# A minibinder at the cysteine loop of a heavy-metal-associated domain

A surface built from glycine, alanine and cysteine offers few large side chains to grip and leaves much of its backbone exposed. Such was the problem posed by the metal-binding motif of a heavy-metal-associated domain-containing protein from Methanothrix sp. The effects on binding reported here rest on computation rather than experiment, as do all the structures.

Target sequence: MRPKHNDLTQRIKGTRAEEGYRLRPAHKRAAKRPKKVGLDMSGNKRIELKISGMACGGCSAAVEKALAGLDGVSSARVDLGEKTAYVEYDSARLSEQDFRRAVEAAGYKVE

Starting binder, 87 residues: DEEILREVRMILNEAENFDEILEDFKTPEQLRTAIRHHIAYMREFRRRRRKVKDPELRRLAEEADRAMMKELAKLREKLREILRELQ

The two are predicted to dock like this:
């Protein structure tokens, strides 16, 4: 007997759901916020990184892990079909070169 | 275990397209890197799979594991093929 598909369809079609291959909502101003003089920065930036050499789930998982492991990244997702990583990060702490270095250390290239 | 369900979907979709995916690998270095990461991912997936209690999800996770084993064999055969051509 097959399980019902209704729950899966509803979760996929949710109007406000940002799960799986979509970016998660930006983190609210939470415990990760650095201490600042009168300034409260929670404006994460988003970047898309085109990555070559990545063709299977093991490859994309390795890239995702490398990016997500950087201090200052709030989310990292890789779309293998588009060969693109979507990264949300604290631009006061990280730059594009940090992402390029992490991807290259994993064995892939940022184009 | 919604995270495991997402992984299983990704793995099975990859398996359906893996012959086309293999065409993207051109060099021994690409394949060695892919094989290393494939093995590492399989190990992590197997650890997470042991915690699955839902019988239906467990069956799907076992199917995904078998698919990844077949993919690994294809990656290794492609590497052997390329290395023979360099002789």

In the starting model, the binder's first helix and the following loop lay against target Ala55, Cys56 and Gly57, while its second helix met Ala61, Ala62 and Tyr108. Each variant was compared with the working design, the best one found up to that point.

## The binder at Ala55 and Cys56

Glu14Thr + Tyr41Val was predicted to be harmful. Glu14, in the first helix, had touched target Cys56 and hydrogen-bonded to the Gly57 backbone, while Tyr41, in the second, had rested on Ala61. With both shortened, no reliable binding arrangement emerged, and neither replacement could be blamed alone.

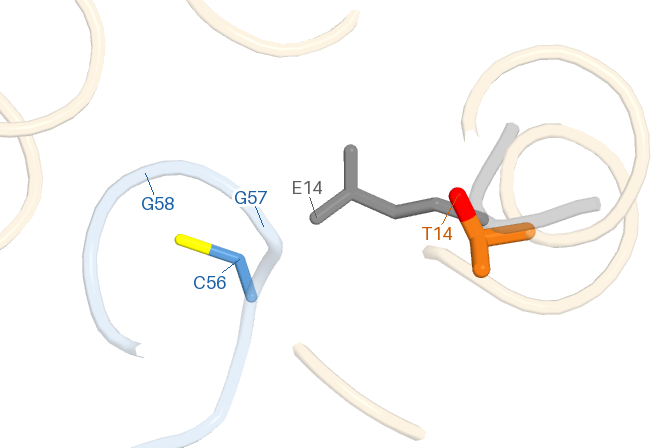
Glu14Thr, overlaid on the earlier pose near target Cys56, Gly57 and Gly58, with the old side chain gray, the new one orange and target residues blue. Only one of the repeated predictions is pictured each time, with dashes for its possible hydrogen bonds; the text follows the consensus of the predictions, so the two can differ.

With Phe25Leu, predicted affinity fell. The phenylalanine, in the loop after the first helix, had covered target Ala55, and the leucine variant could not be placed with confidence. The starting interface may have had little contact to spare.

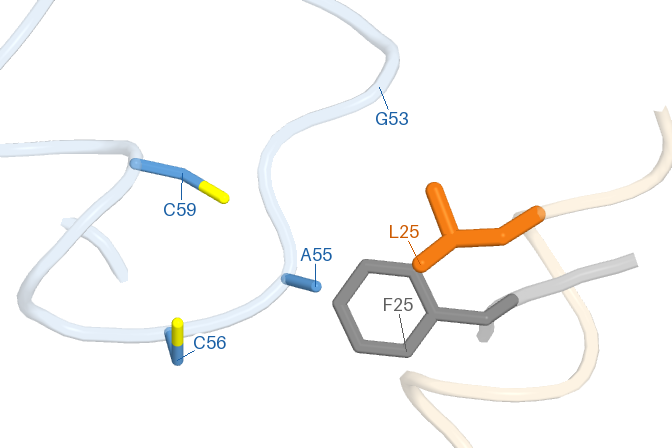
Phe25Leu beside target Gly53, Ala55, Cys56 and Cys59.

Glu14Ala also lowered predicted affinity. Alanine cannot reproduce glutamate's hydrogen bond to the target's Gly57 backbone or its reach toward Cys56, and the docking again became uncertain. Glu14 apparently helped to hold the starting arrangement, and the starting sequence remained the working design.

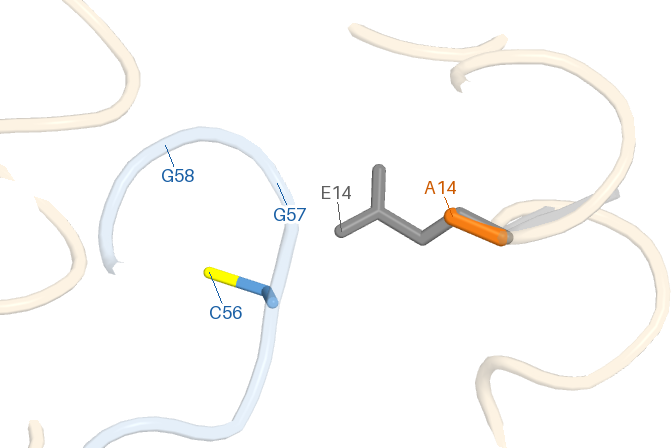
Glu14Ala, overlaid on the earlier pose near target Cys56, Gly57 and Gly58.

## The first helix and the flank from Glu64 to Lys83

Met10Arg + Ile21Arg raised predicted affinity sharply and became the working design. Met10 had lacked a steady partner, whereas Arg10 formed a salt bridge with target Glu64 and a hydrogen bond to the Val78 backbone. Ile21 had touched Ala55 and Cys56; Arg21 lay against Ala55 and Leu80 and hydrogen-bonded to the Ala55 backbone. Arginine plausibly suits such surfaces because its long stem covers nonpolar groups while its tip donates hydrogen bonds.

The binder also shifted. Its Phe18 settled onto Ala55 and Cys56, Glu14 left Cys56 and Gly57 for Leu80, and Glu44 lost a salt bridge to target Lys65. The gain belonged to the pair of replacements.

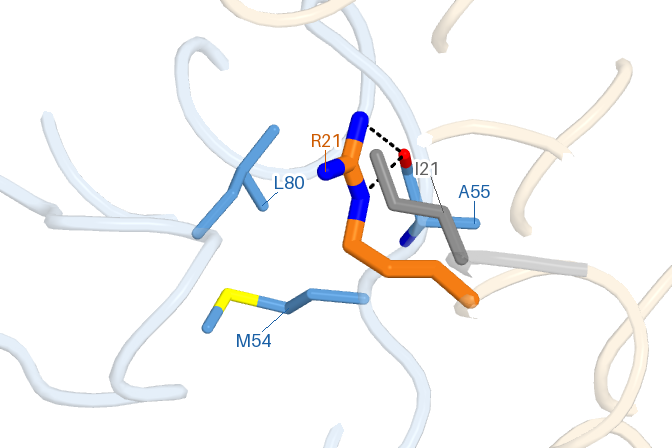
Ile21Arg near target Met54, Ala55 and Leu80, with the old binder overlaid on the new pose.

Arg21Gln + Asp24Glu was predicted to be very harmful. Gln21 still touched target Ala55 and found a hydrogen bond to Lys83, but gave up the backbone bond and Leu80. Glu24 preserved aspartate's salt bridge to Lys83. As the binder moved, its Phe18 lost Ala55 and Cys56, and its Phe25 lost Gly53. Losing Arg21 is a likely cause, although the longer acid may have contributed.

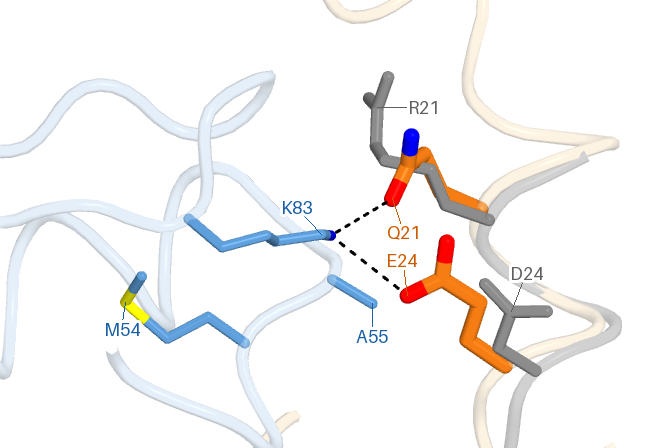
Arg21Gln + Asp24Glu near target Met54, Ala55 and Lys83, with the old binder overlaid on the new pose.

## The second helix at Gly58

His38Gln was predicted to be helpful and was carried forward. Both side chains touched target Cys56 and hydrogen-bonded to the Gly58 backbone, so the contacts did not explain the gain. The pose shifted, and the flexible amide may have made the same bond with better geometry.

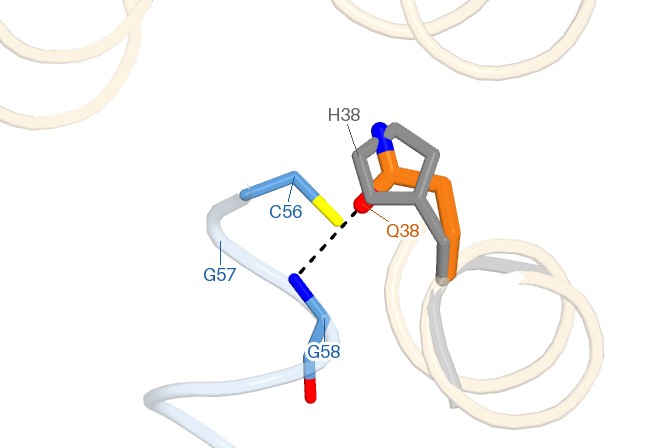
His38Gln near target Cys56, Gly57 and Gly58, with the old binder overlaid on the new pose.

## The early turns of the first helix and their neighbors

Predicted affinity fell with Arg10Val. The short, nonpolar valine kept no steady target contact, giving up the Glu64 salt bridge and the Val78 backbone bond. Those losses may have mattered, as may the poor fit of a β-branched residue in a helix.

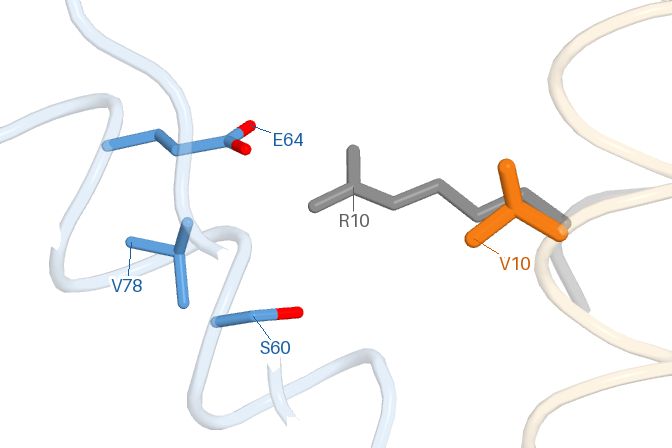
Arg10Val near target Ser60, Glu64 and Val78.

Leu5Ile was predicted to be harmless but brought no gain, so leucine stayed. Leu5 had touched target Ile12, far in sequence from the cysteine motif. Isoleucine lost that contact, while binder Glu44 regained its salt bridge to Lys65. Either these changes offset each other or neither counted for much.

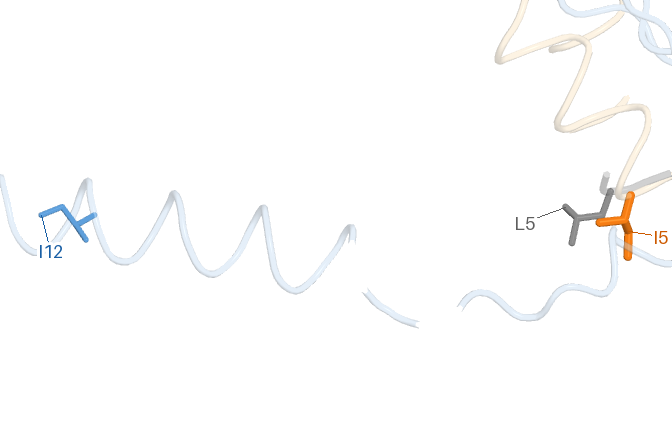
Leu5Ile beside target Ile12.

For Arg10Gln + Asp24Trp, predicted affinity declined. Glutamine, shorter and uncharged, held neither target Glu64 nor Val78, and tryptophan merely leaned on Lys83 where aspartate had paired with its charge. The binder also moved, and the cost could not be divided between the replacements.

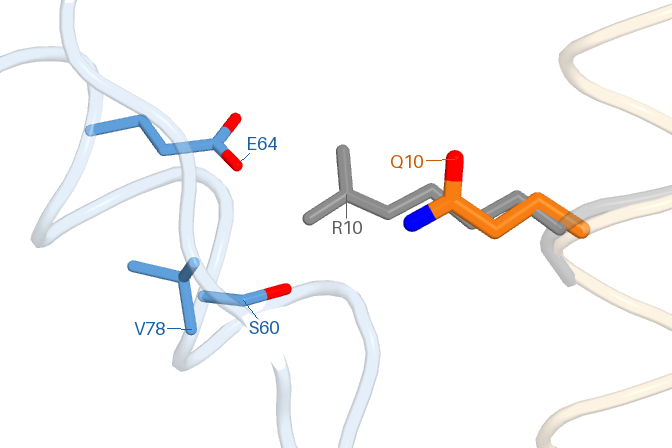
Arg10Gln near target Ser60, Glu64 and Val78.

The combination Arg6Thr + Tyr41Val was predicted to be harmful. Position 6 had no lasting target contact with either residue. Tyr41 had spanned target Gly57, Gly58 and Ala61, whereas valine, in a shifted pose, reached only Gly58. A broad ring probably covers this flat patch better, although Tyr41Val was never tested alone.

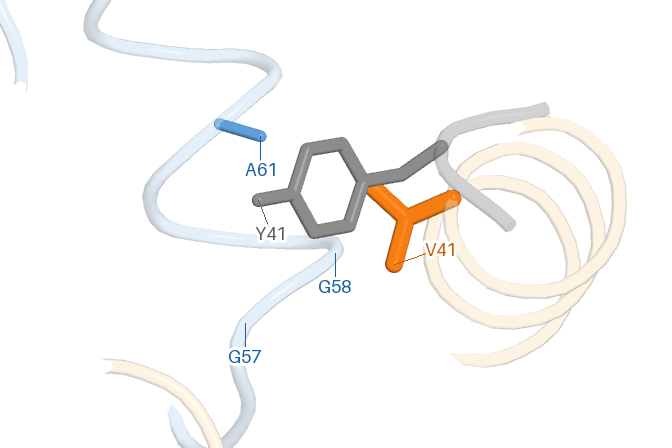
Tyr41Val over target Gly57, Gly58 and Ala61.

## The surroundings of the cysteine loop

Phe25Leu, now made in a binder carrying Arg10, Arg21 and Gln38, raised predicted affinity and joined the working design. Leucine touched target Gly53 and Ala55 just as phenylalanine had, leaving no evident reason for the gain. The same replacement had been unfavorable in the starting design, so its value depended on context. Perhaps the smaller side chain fitted better once other residues held the binder in place.

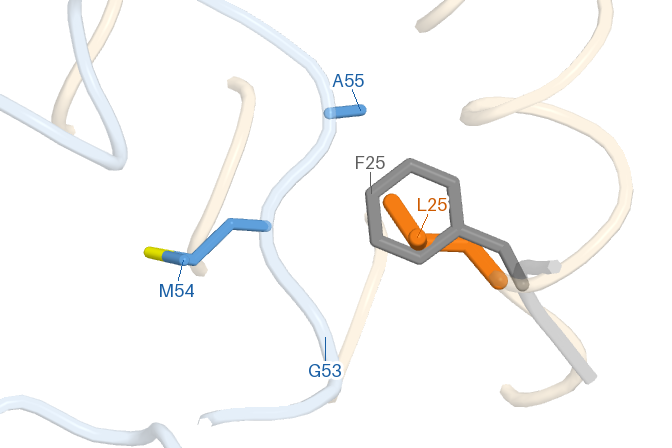
Phe25Leu beside target Gly53, Met54 and Ala55.

Glu71Asp left predicted affinity essentially unchanged and was not retained. Glu71, in the third helix, had only grazed target Cys56, and the shorter aspartate lost even that. Binder Glu14 gained a hydrogen bond to Ser60, with no net benefit.

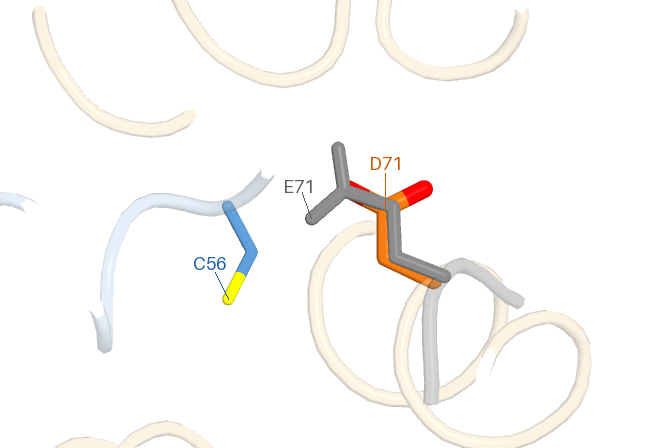
Glu71Asp near target Cys56.

## The outer edge of the first helix

Arg10Leu was predicted to be harmless, though no improvement, and arginine stayed. The pose shifted, and leucine made no steady target contact in place of the bonds to Glu64 and Val78. Those bonds were therefore dispensable here, and their loss alone cannot account for the valine result. Leucine's greater preference for helices could explain the difference, but so could the altered pose or the intervening replacement at position 25.

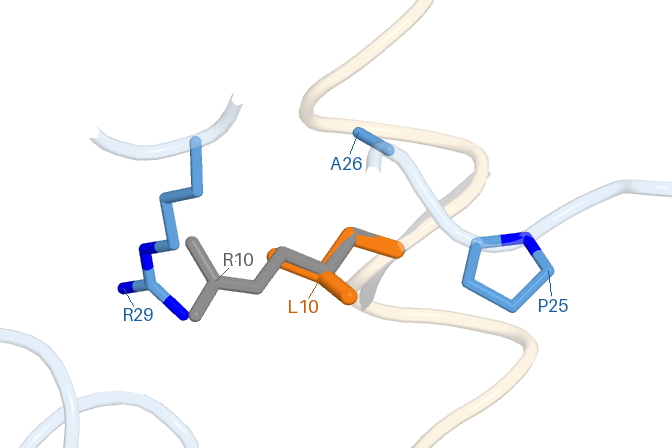
Arg10Leu near target Pro25, Ala26 and Arg29, with the old binder overlaid on the new pose.

Predicted affinity held steady with Leu22Glu, which was set aside. Either side chain only brushed target Ala55, suggesting a position exposed enough to accept a charge.

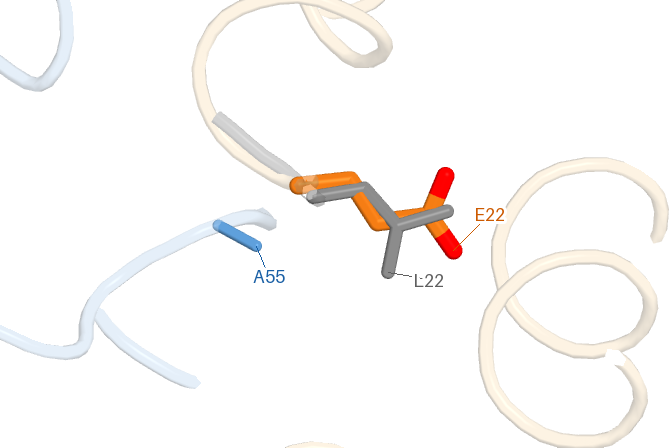
Leu22Glu near target Ala55.

## The Tyr108 side and the periphery

His37Leu was predicted to be harmful. Leucine kept histidine's contacts with target Gly58, Ala62 and Tyr108 but could not hydrogen-bond to the tyrosine. The binder shifted, and its Thr33 lost Gly107 and Tyr108. The histidine's polar bond probably helped to position this stretch of the second helix.

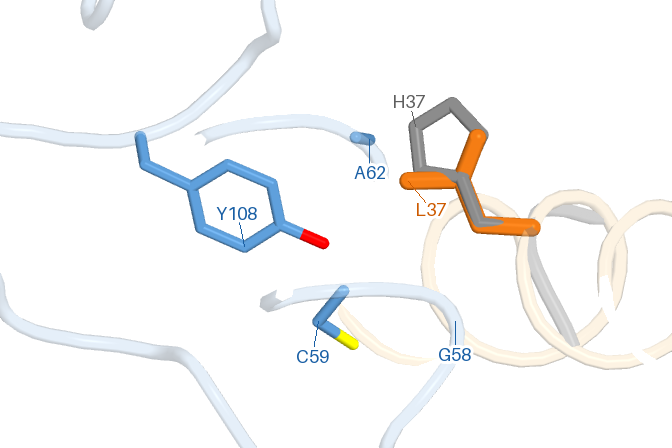
His37Leu near target Gly58, Cys59, Ala62 and Tyr108, with the old binder overlaid on the new pose.

Glu23Ala + Glu62Arg had no appreciable predicted effect and was not kept. These binder positions, in the first and third helices, had no steady target contact before or after, which presumably explains why their charges mattered little.

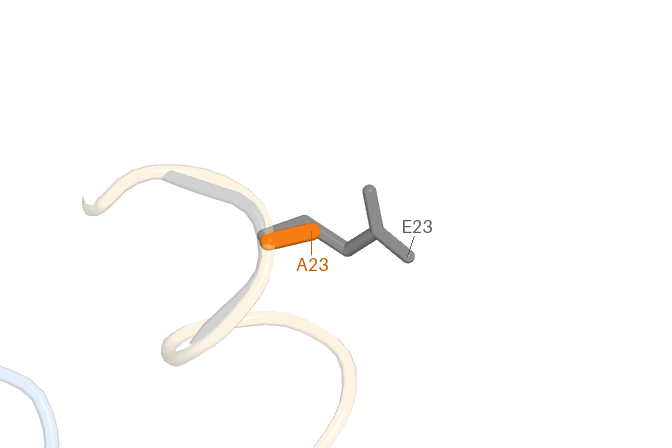
Glu23Ala, with the old binder overlaid on the new pose and no target residue close enough to draw.

Asp24Tyr + Thr33Val was predicted to be harmless, leaving the working design as it was. Tyrosine traded the salt bridge with target Lys83 for a glancing touch, while valine, similar in shape to threonine, kept the contacts with Gly107 and Tyr108. Unless the two effects canceled, neither that salt bridge nor the threonine hydroxyl was essential.

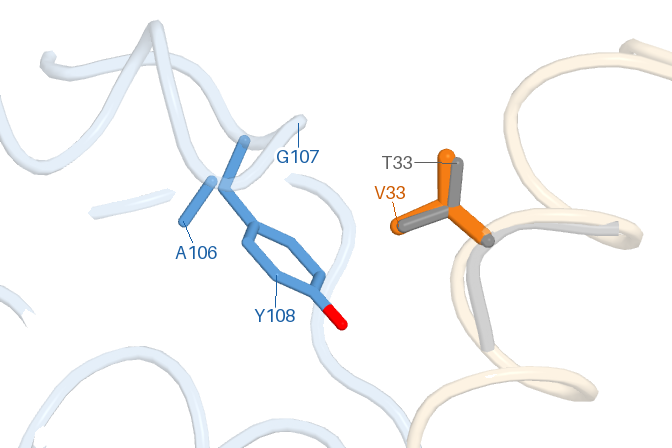
Thr33Val beside target Ala106, Gly107 and Tyr108.

## What the site asks of a binder

The best design carried Met10Arg + Ile21Arg + Phe25Leu + His38Gln. Its interface was modelled with confidence, and its predicted binding was far better than that of the start.

Final binder: DEEILREVRRILNEAENFDERLEDLKTPEQLRTAIRHQIAYMREFRRRRRKVKDPELRRLAEEADRAMMKELAKLREKLREILRELQ

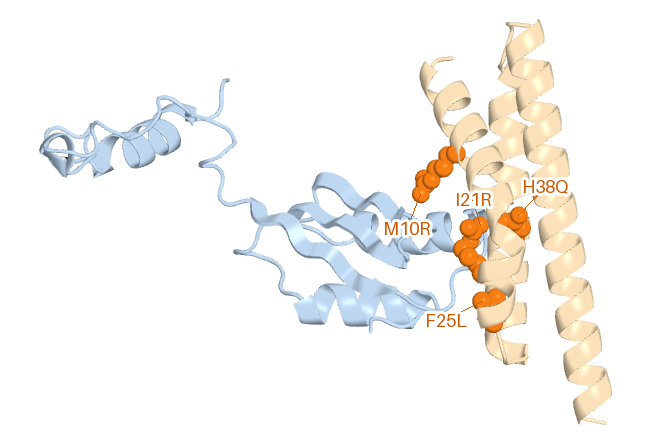
The final complex, with the target pale blue, the binder pale orange and the side chains that differ from the start as orange spheres.

The predictions favor covering the target's small residues while hydrogen-bonding to its exposed backbone. Binder Arg21 did both at Ala55, and Gln38 did both at Cys56 and Gly58. Phe18 supplied nonpolar cover over Ala55 and Cys56, as did Leu25 over Gly53 and Ala55, although leucine was preferred only in the later background. Along the second helix, the models favor a hydrogen-bonding residue at position 37 for target Tyr108, and probably a broad ring at 41 over Gly57, Gly58 and Ala61.

The flanks appeared more forgiving. Arg10 reached target Glu64 and Val78, yet leucine served about equally well, and Asp24 could give up its bridge to Lys83 in at least one combination. The predictions argue against valine at position 10, leucine at 37, and the combinations that shortened Arg21 or Tyr41. Shortening Glu14 was also unfavorable, though tested only in the starting pose. Changes of charge at binder positions with little or no target contact brought no predicted gain.